User: The target is an immunoglobulin subtype domain-containing protein from Cyprininae.

Target sequence: MVSIDSTILIMMKDELSVCFSSDEISVKVGEELKLDVLLTNTKKVVHQNKISKEWTVVWKRRGGVRSDRLIVRDGNLTINEFKARDAGTYRVLDFDDEILITMTVTGERSSVDV

Starting nanobody: QVQLQESGGGLVQPGGSLRLSCAASGFTISSYVMGWFRQAPGKEREFVAASRQFRGTTNYADSVKGRFTISTDNAKNTVYLQMNSLNSGDTAVYYCAALRRFLAYLDDPKYYVYWGQGTQVTVSS

Predicted structure:
């Protein structure tokens, strides 16, 4: 197993490493989260719950929003009042089901929210 | 360890030009939305321009559109603001800033996570 093109493997691993932690987003519980992730080649957006580890489809290009937690506002995928259950991993997939974006979203307690 | 360092400010006559530079260290500018803000004395910090590399797009405040150009050099990890046709309303401290690349809040400074210390631009009338 000789990796003749380690640079390509590292670059592919970096794109897959986005699945691990490269784009972390913190948002205060109760605040708005607005994401610019609906690219022209985006087919669907999926969410993995942090606790259950289940994946669900939250948005599809022809079907629109598929979750009661999200809306689309000004072309952006939006959560109006972030809750702990909205935390976790979001993946944006193209029409070949290849990952375009991976991001990990964490909620933090607001000093004004109890 | 994260640092943004602006340079290129100075005194310029109306109608003149300046190019601001912002050198970043501790992070890779292509992984962020890079923006410029400015603050005139007694005024709130206002959005000037942003480069959203993952989309290949740029955005400008209406007051600078057509006169200012944001650009990036990823090899130098540096963001630029070319400012042409300057007028007295452009006098301000200019700040470079970074926003997490998937957030949609281009014109709201409270969402930007890294800030430079600013460079003064003065347009003498």
């Amino acid at each position: 197993m000789v990796s003749i093109d380690s640079t390509i493997l590292i670059m592919m691993k970096d794109e897959l490493s986005v699945c691990f932690s490269s784009d972390e987003i913190s948002v205060k519980v109760g605040e708005e989260l607005k994401l610019d992730v609906l690219l022209t080649n985006t087919k669907k957006v999926v969410h993995q719950n942090k606790i259950s580890k289940e994946w669900t489809v939250v948005w599809k290009r022809r079907g629109g929003v598929r979750s009661d937690r999200l809306i689309v506002r000004d072309g952006n995928l939006t959560i109006n009042e972030f809750k702990a259950r909205d935390a976790g991993t979001y993946r944006v997939l193209d029409f070949d089901d290849e990952i375009l974006i991976t991001m990990t979203v964490t909620g933090e307690r607001s000093s004004v929210d109890v | 360890q994260v640092q943004l360092q602006e340079s290129g400010g100075g005194l310029v006559q109306p109608g003149g030009s300046l190019r601001l530079s912002c050198a970043a260290s501790g992070f890779t500018i292509s992984s962020y939305v890079m923006g410029w803000f400015r603050q005139a004395p007694g005024k709130e910090r206002e959005f000037v321009a942003a480069s959203r590399q993952f989309r290949g797009t740029t955005n400008y405040a209406d007051s600078v559109k057509g006169r200012f150009t944001i650009s990036t050099d990823n090899a130098k990890n540096t963001v630029y603001l070319q400012m042409n046709s300057l007028n007295s309303g452009d006098t301000a401290v200019y700040y470079c800033a970074a926003l997490r690349r998937f957030l949609a809040y281009l014109d709201d400074p409270k969402y930007y996570v890294y800030w430079g210390q600013g460079t003064q631009v003065t347009v003498s009338s």

Model: All structures and binding effects here are computed predictions, which only experiments could confirm.

User: Numbering each chain sequentially, what does the nanobody swap R101I do?

Model: This mutant scores far below the starting design, which remains the baseline. Arg101 in CDR3 forms a salt bridge with the target's Asp23, and with isoleucine there the nanobody has no reliable predicted placement. An uncharged side chain cannot replace that bridge, which probably explains the drop.

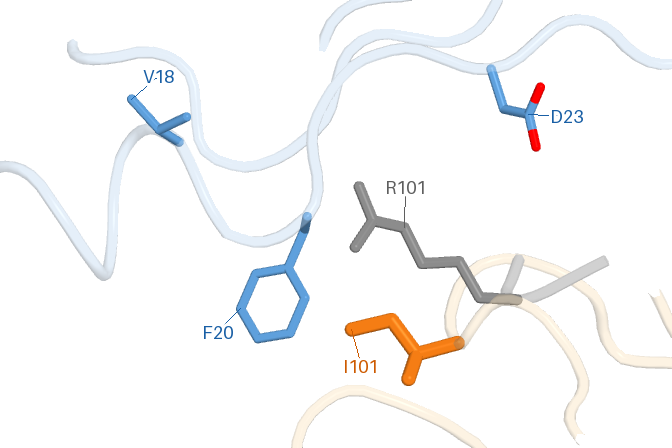
R101I near the target's Val18, Phe20 and Asp23, with the old side chain gray, the new one orange and target residues blue. Throughout, dashed lines are the polar contacts of just the one model drawn; a bond that most other predictions lack is treated as absent in the text.

User: What about L103G with Y105W?

Model: The pair comes out far behind in the prediction. In the baseline's CDR3, Leu103 rests against the target's Ile25, while Tyr105 hydrogen-bonds to the target's Glu32 side chain and the backbone of Glu32 and Lys34. The mutant's position is uncertain. Glycine removes a hydrophobic contact and tryptophan lacks the hydroxyl, so either could be responsible.

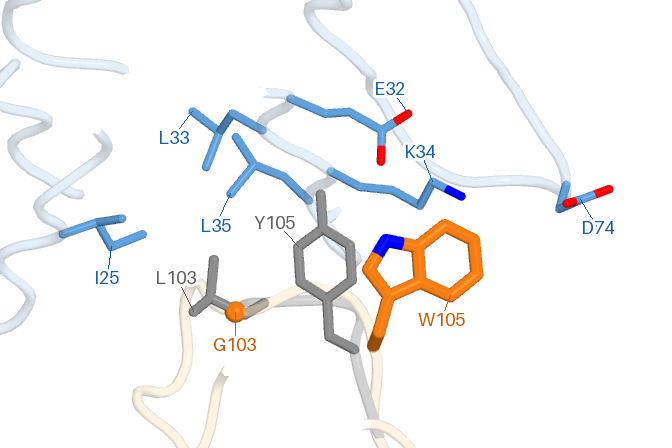
L103G and Y105W laid onto the earlier pose, beside the target's Ile25, Glu32 and Lys34.

User: And F102H with L103Y?

Model: This scores far below the baseline. The nanobody's Phe102 lies against Asp23, Val37, Ile101 and Met103 of the target, a mostly hydrophobic patch, but the mutant yields no trustworthy complex. Histidine may be too polar for that patch, or tyrosine too bulky beside the target's Ile25.

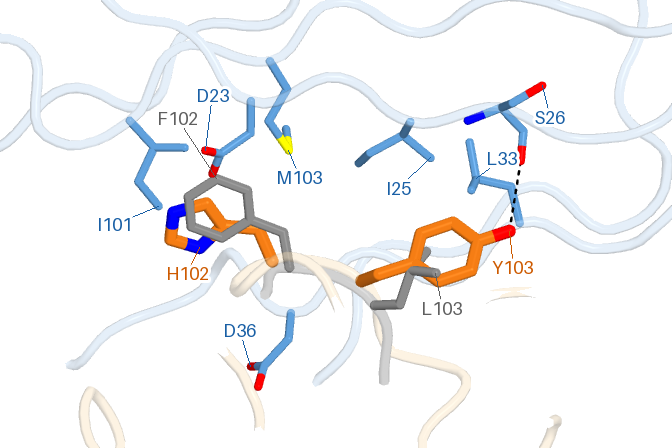
F102H and L103Y with the target's Asp23, Ile25, Ile101 and Met103.

User: How does R100N fare?

Model: It comes out far ahead in the prediction and becomes the baseline. Arg100 in CDR3 only grazes the target's Glu24, whereas Asn100 settles against the target's Ile25. The shorter, neutral side chain seems to fit this strand better than a long arginine that makes no salt bridge.

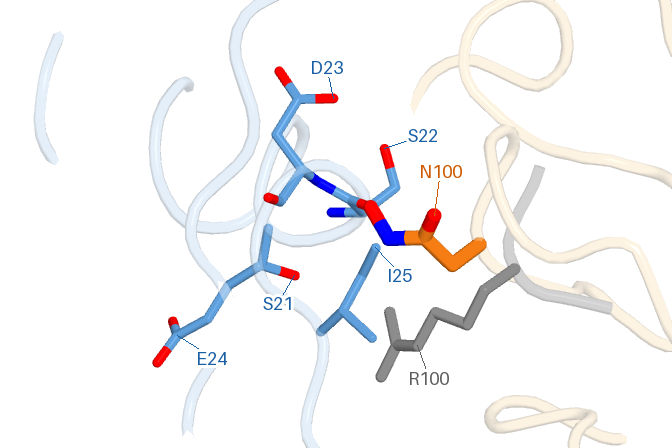
R100N beside the target's Asp23, Glu24 and Ile25.

User: With Asn100 in place, what do S31T and R52Y do?

Model: They put the mutant far below the baseline. Ser31 in CDR1 has no consistent target contact, but Arg52 in CDR2 forms a salt bridge with the target's Asp36. The mutant cannot be placed with confidence. Losing the charge pair is the likelier cause, though the swaps are not separated.

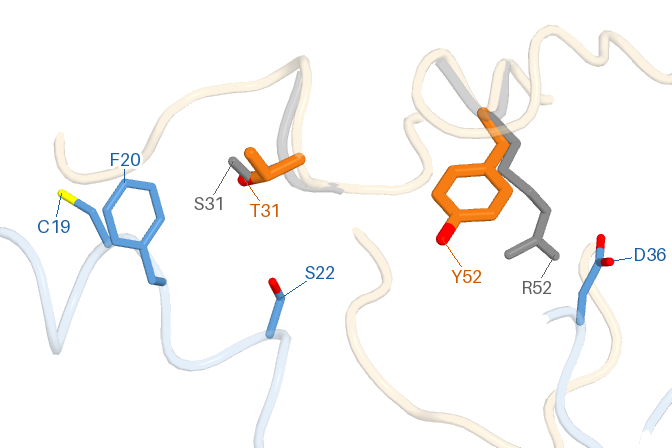
S31T and R52Y laid onto the earlier pose, with the target's Cys19, Phe20, Ser22 and Asp36.

User: What happens with S31R and F102Y?

Model: The mutant scores above the baseline, and both swaps carry forward. Arg31 brushes the target's Cys19, where serine had no lasting contact. Tyr102 keeps phenylalanine's contacts with the target's Asp23, Val37, Ile101 and Met103, along with the backbone hydrogen bond to Asp36. The patch evidently accepts either ring, but these nearly unchanged contacts do not explain the gain or show which swap supplies it.

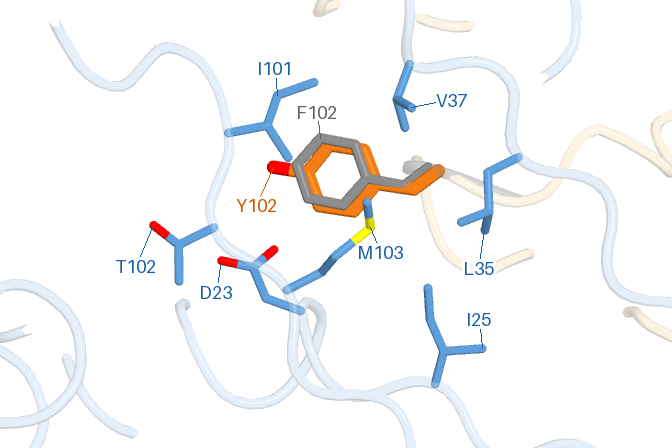
F102Y among the target's Asp23, Val37, Ile101 and Met103.

User: How about F54L with L103H?

Model: The prediction puts it far behind. In the current baseline, Phe54 in CDR2 leans on the target's Ile101, and Leu103 lightly touches the target's Ile25 and the stretch from Leu33 to Asp36. No dependable arrangement emerges for the mutant. Histidine may suit that partly hydrophobic spot poorly, and the smaller residue at 54 may also contribute.

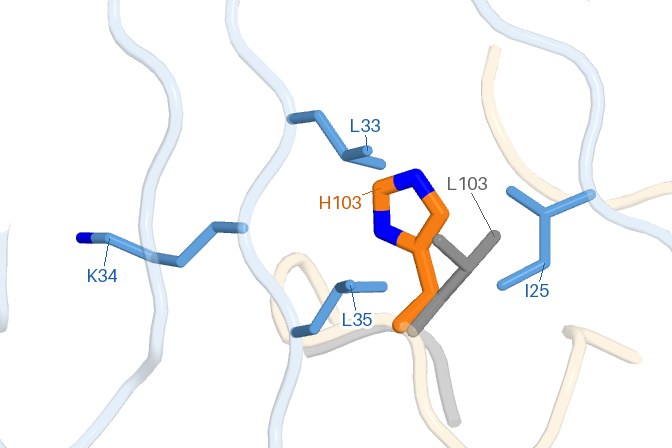
L103H beside the target's Ile25, Leu33, Lys34 and Leu35.

User: And R55K with L103I?

Model: This one scores below the baseline. Lys55 in CDR2 keeps arginine's salt bridge to the target's Asp36 and its contact with Leu39, but loses the hydrogen bond to the Leu38 backbone. Ile103 sits against the target's Ile25, replacing leucine's several light touches. Arginine's broader head can reach two partners at once, which may matter, although the isoleucine could share the blame.

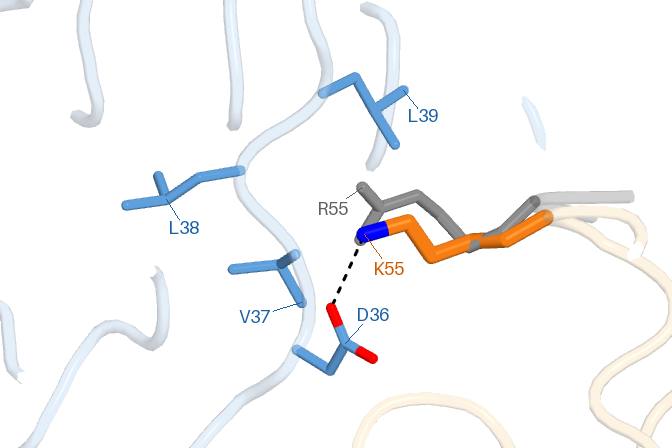
R55K with the target's Asp36, Val37, Leu38 and Leu39.

User: What do R52N and L103G give?

Model: They come out far behind in the prediction. Neutral asparagine cannot reproduce Arg52's salt bridge to the target's Asp36, and glycine has no side chain to take Leu103's place near the target's Ile25. Glycine may also loosen CDR3. The modelled complex is too uncertain to show new contacts.

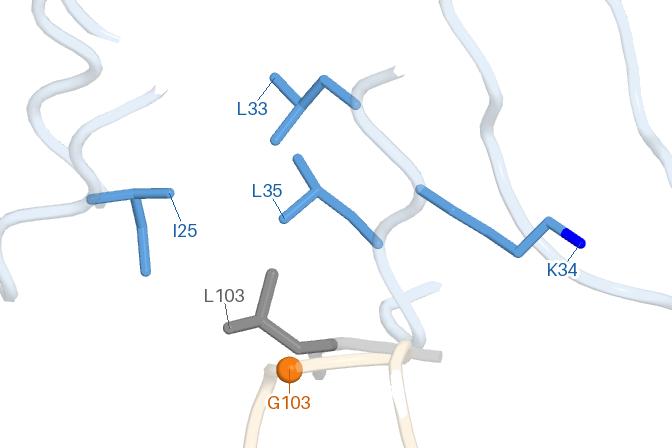
L103G near the target's Ile25, Leu33, Lys34 and Leu35.

User: What does F54R do?

Model: It scores below the baseline. Position 54 trades its contact with the target's Ile101 for a salt bridge to Asp36 and a hydrogen bond to that residue's backbone. Meanwhile, the nanobody's Arg55 loses its contact with the target's Leu39. In this setting, the new polar bonds apparently do not repay the lost packing.

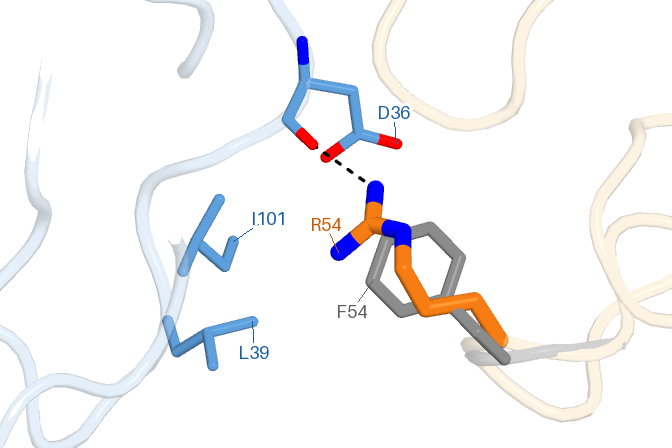
F54R with the old binder laid onto the new pose, near the target's Asp36, Leu39 and Ile101.

User: And G26R together with R52N?

Model: That mutant comes out behind in the prediction. Position 26 in CDR1 has no regular target contact as either residue. Asn52 only skims the target's Asp36, where arginine made a salt bridge, while Phe54 gains a contact with the target's Leu39. The missing bridge is the likely cost. The drop is milder than for R52N with L103G, suggesting that the glycine does harm of its own.

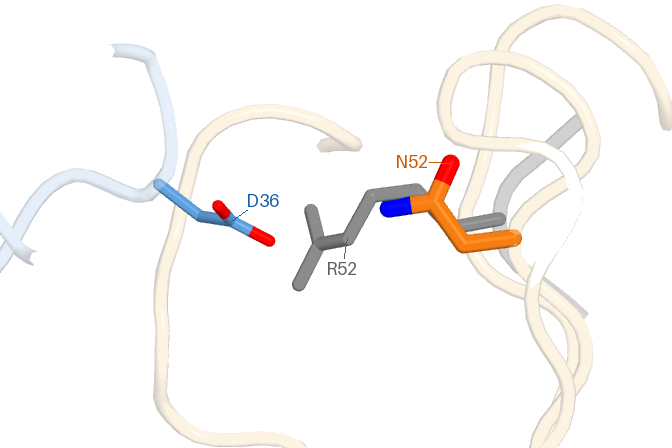
R52N beside the target's Asp36.

User: How do F54M and L103V fare?

Model: Together they score far below the baseline. The swaps replace the ring against the target's Ile101 and shorten the side chain near its Ile25, and the mutant has no convincing placement. Both new residues are hydrophobic, so shape and reach seem to matter at one or both positions.

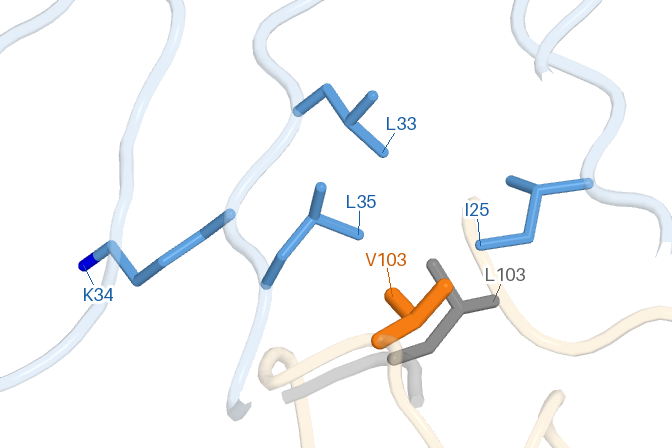
L103V with the target's Ile25, Leu33, Lys34 and Leu35.

User: What about N100R with Y102I?

Model: It comes out far behind in the prediction. The baseline's Asn100 touches the target's Ile25 and hydrogen-bonds to the Glu24 backbone, while Tyr102 covers the hydrophobic patch. The mutant's contacts cannot be read reliably. Restoring Arg100 undoes a large earlier gain, and isoleucine may cover the patch less well than a ring.

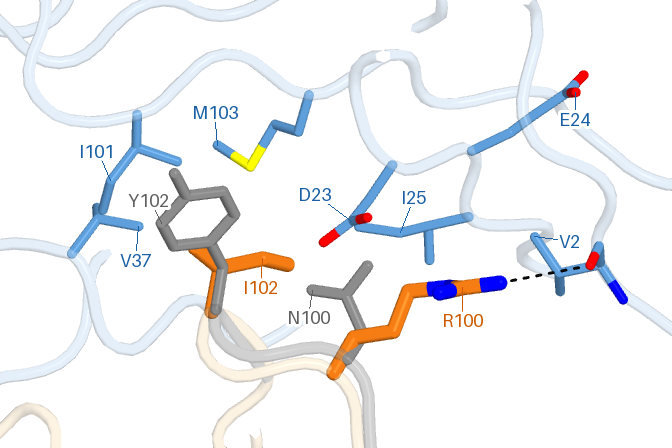
N100R and Y102I among the target's Glu24, Ile25, Val37, Ile101 and Met103.

User: And F54S with R101Y?

Model: This mutant scores far below the baseline. Serine is much smaller than the Phe54 ring that meets the target's Ile101, and tyrosine lacks Arg101's charge for the target's Asp23. No clear docking is predicted. That agrees with R101I, though the serine may add to the loss.

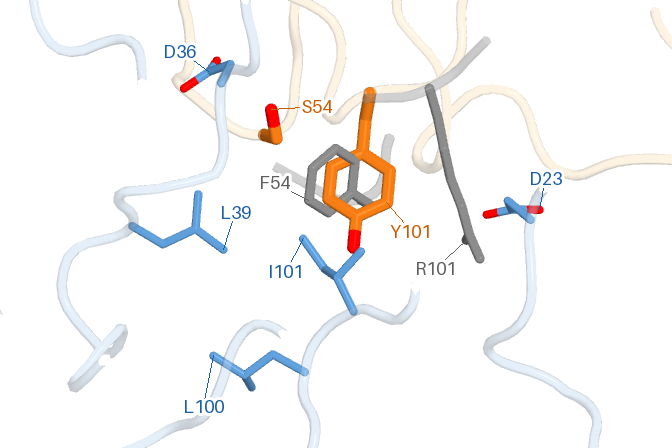
F54S and R101Y with the target's Asp23, Asp36, Leu39 and Ile101.

User: What do F54R and Y105H do together?

Model: They come out ahead in the prediction and form the new baseline. Arg54 again leaves the target's Ile101 to bond with Asp36, and Arg55 again loses the target's Leu39. His105 gives up tyrosine's hydrogen bonds to the target's Glu32, keeps the one to the Lys34 backbone, and lies along Glu32, Leu33 and Lys34. Elsewhere, the nanobody's Asn100 gains a hydrogen bond to the target's Asp23, and its Lys110 gains a salt bridge to the target's Glu31.

Since F54R alone scores below the same baseline, Y105H makes the difference, at least alongside Arg54. Its smaller ring may let CDR3 settle closer.

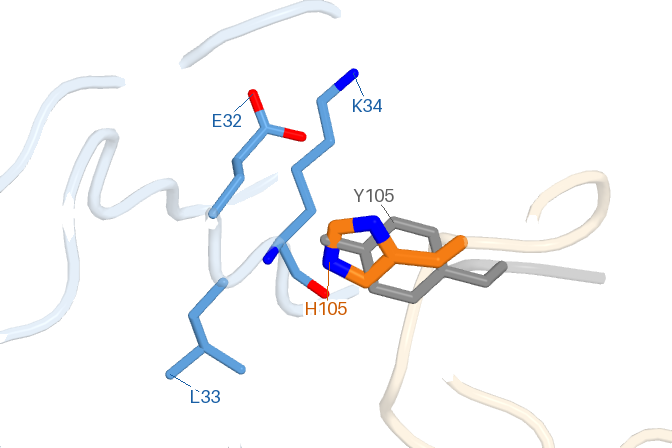
Y105H against the target's Glu32, Leu33 and Lys34.

User: From there, what about R52S with Y111L?

Model: The pair scores far below the baseline. Arg52 pairs with the target's Asp36, while Tyr111 in CDR3 rests on the target's Glu32 and hydrogen-bonds to its backbone. Serine lacks the charge and leucine lacks the ring and hydroxyl. Either loss could explain why the mutant's position is unresolved.

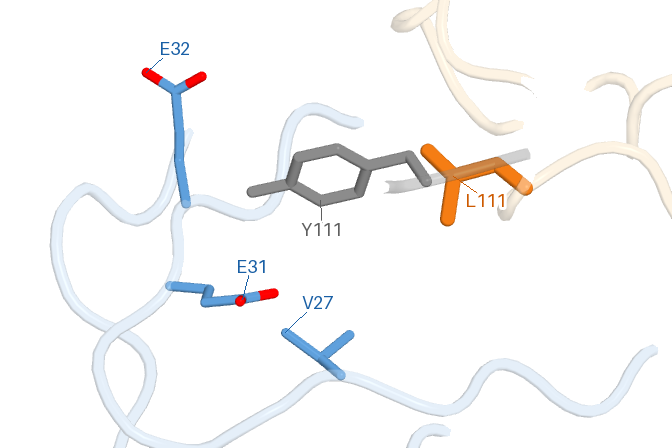
Y111L near the target's Val27, Glu31 and Glu32.

User: Which design is best overall, and what does this target want?

Model: The best carries S31R, F54R, R100N, F102Y and Y105H. It scores far above the start, with a confidently predicted interface.

Final sequence: QVQLQESGGGLVQPGGSLRLSCAASGFTISRYVMGWFRQAPGKEREFVAASRQRRGTTNYADSVKGRFTISTDNAKNTVYLQMNSLNSGDTAVYYCAALNRYLAHLDDPKYYVYWGQGTQVTVSS

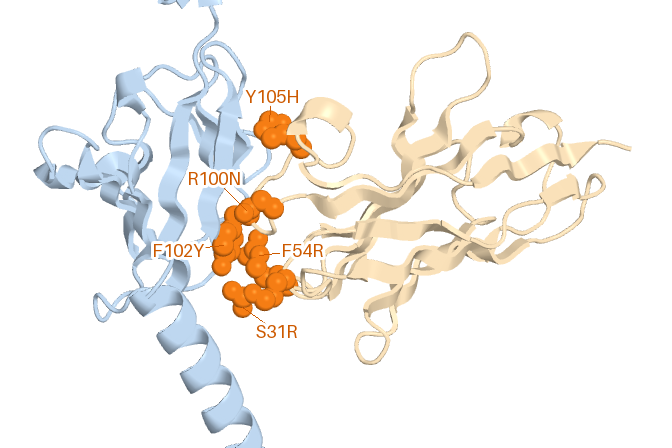
The whole final complex, with the target pale blue, the binder pale orange and side chains that differ from the start as orange spheres.

The predictions favor positive charges facing the target's acidic residues: Arg101 at Asp23, Arg52 and Arg55 at Asp36, and Lys110 at Glu31. Arg54 also reaches Asp36, but comes out ahead only when paired with His105.

In CDR3, they favor a compact asparagine at 100, tyrosine or phenylalanine at 102 over the target's Val37, Ile101 and Met103, and leucine at 103 beside its Ile25. Backbone hydrogen bonds from Tyr102 and Ala104 align the loop with the target's Asp36 and Lys34, while His105 and Tyr111 sit around its Glu32.

They disfavor removing the charge at 52 or 101 and returning arginine to 100. Every mutant that replaces Leu103, or puts histidine or isoleucine at 102, also falls behind, although each carries a second swap, so those cautions are less certain.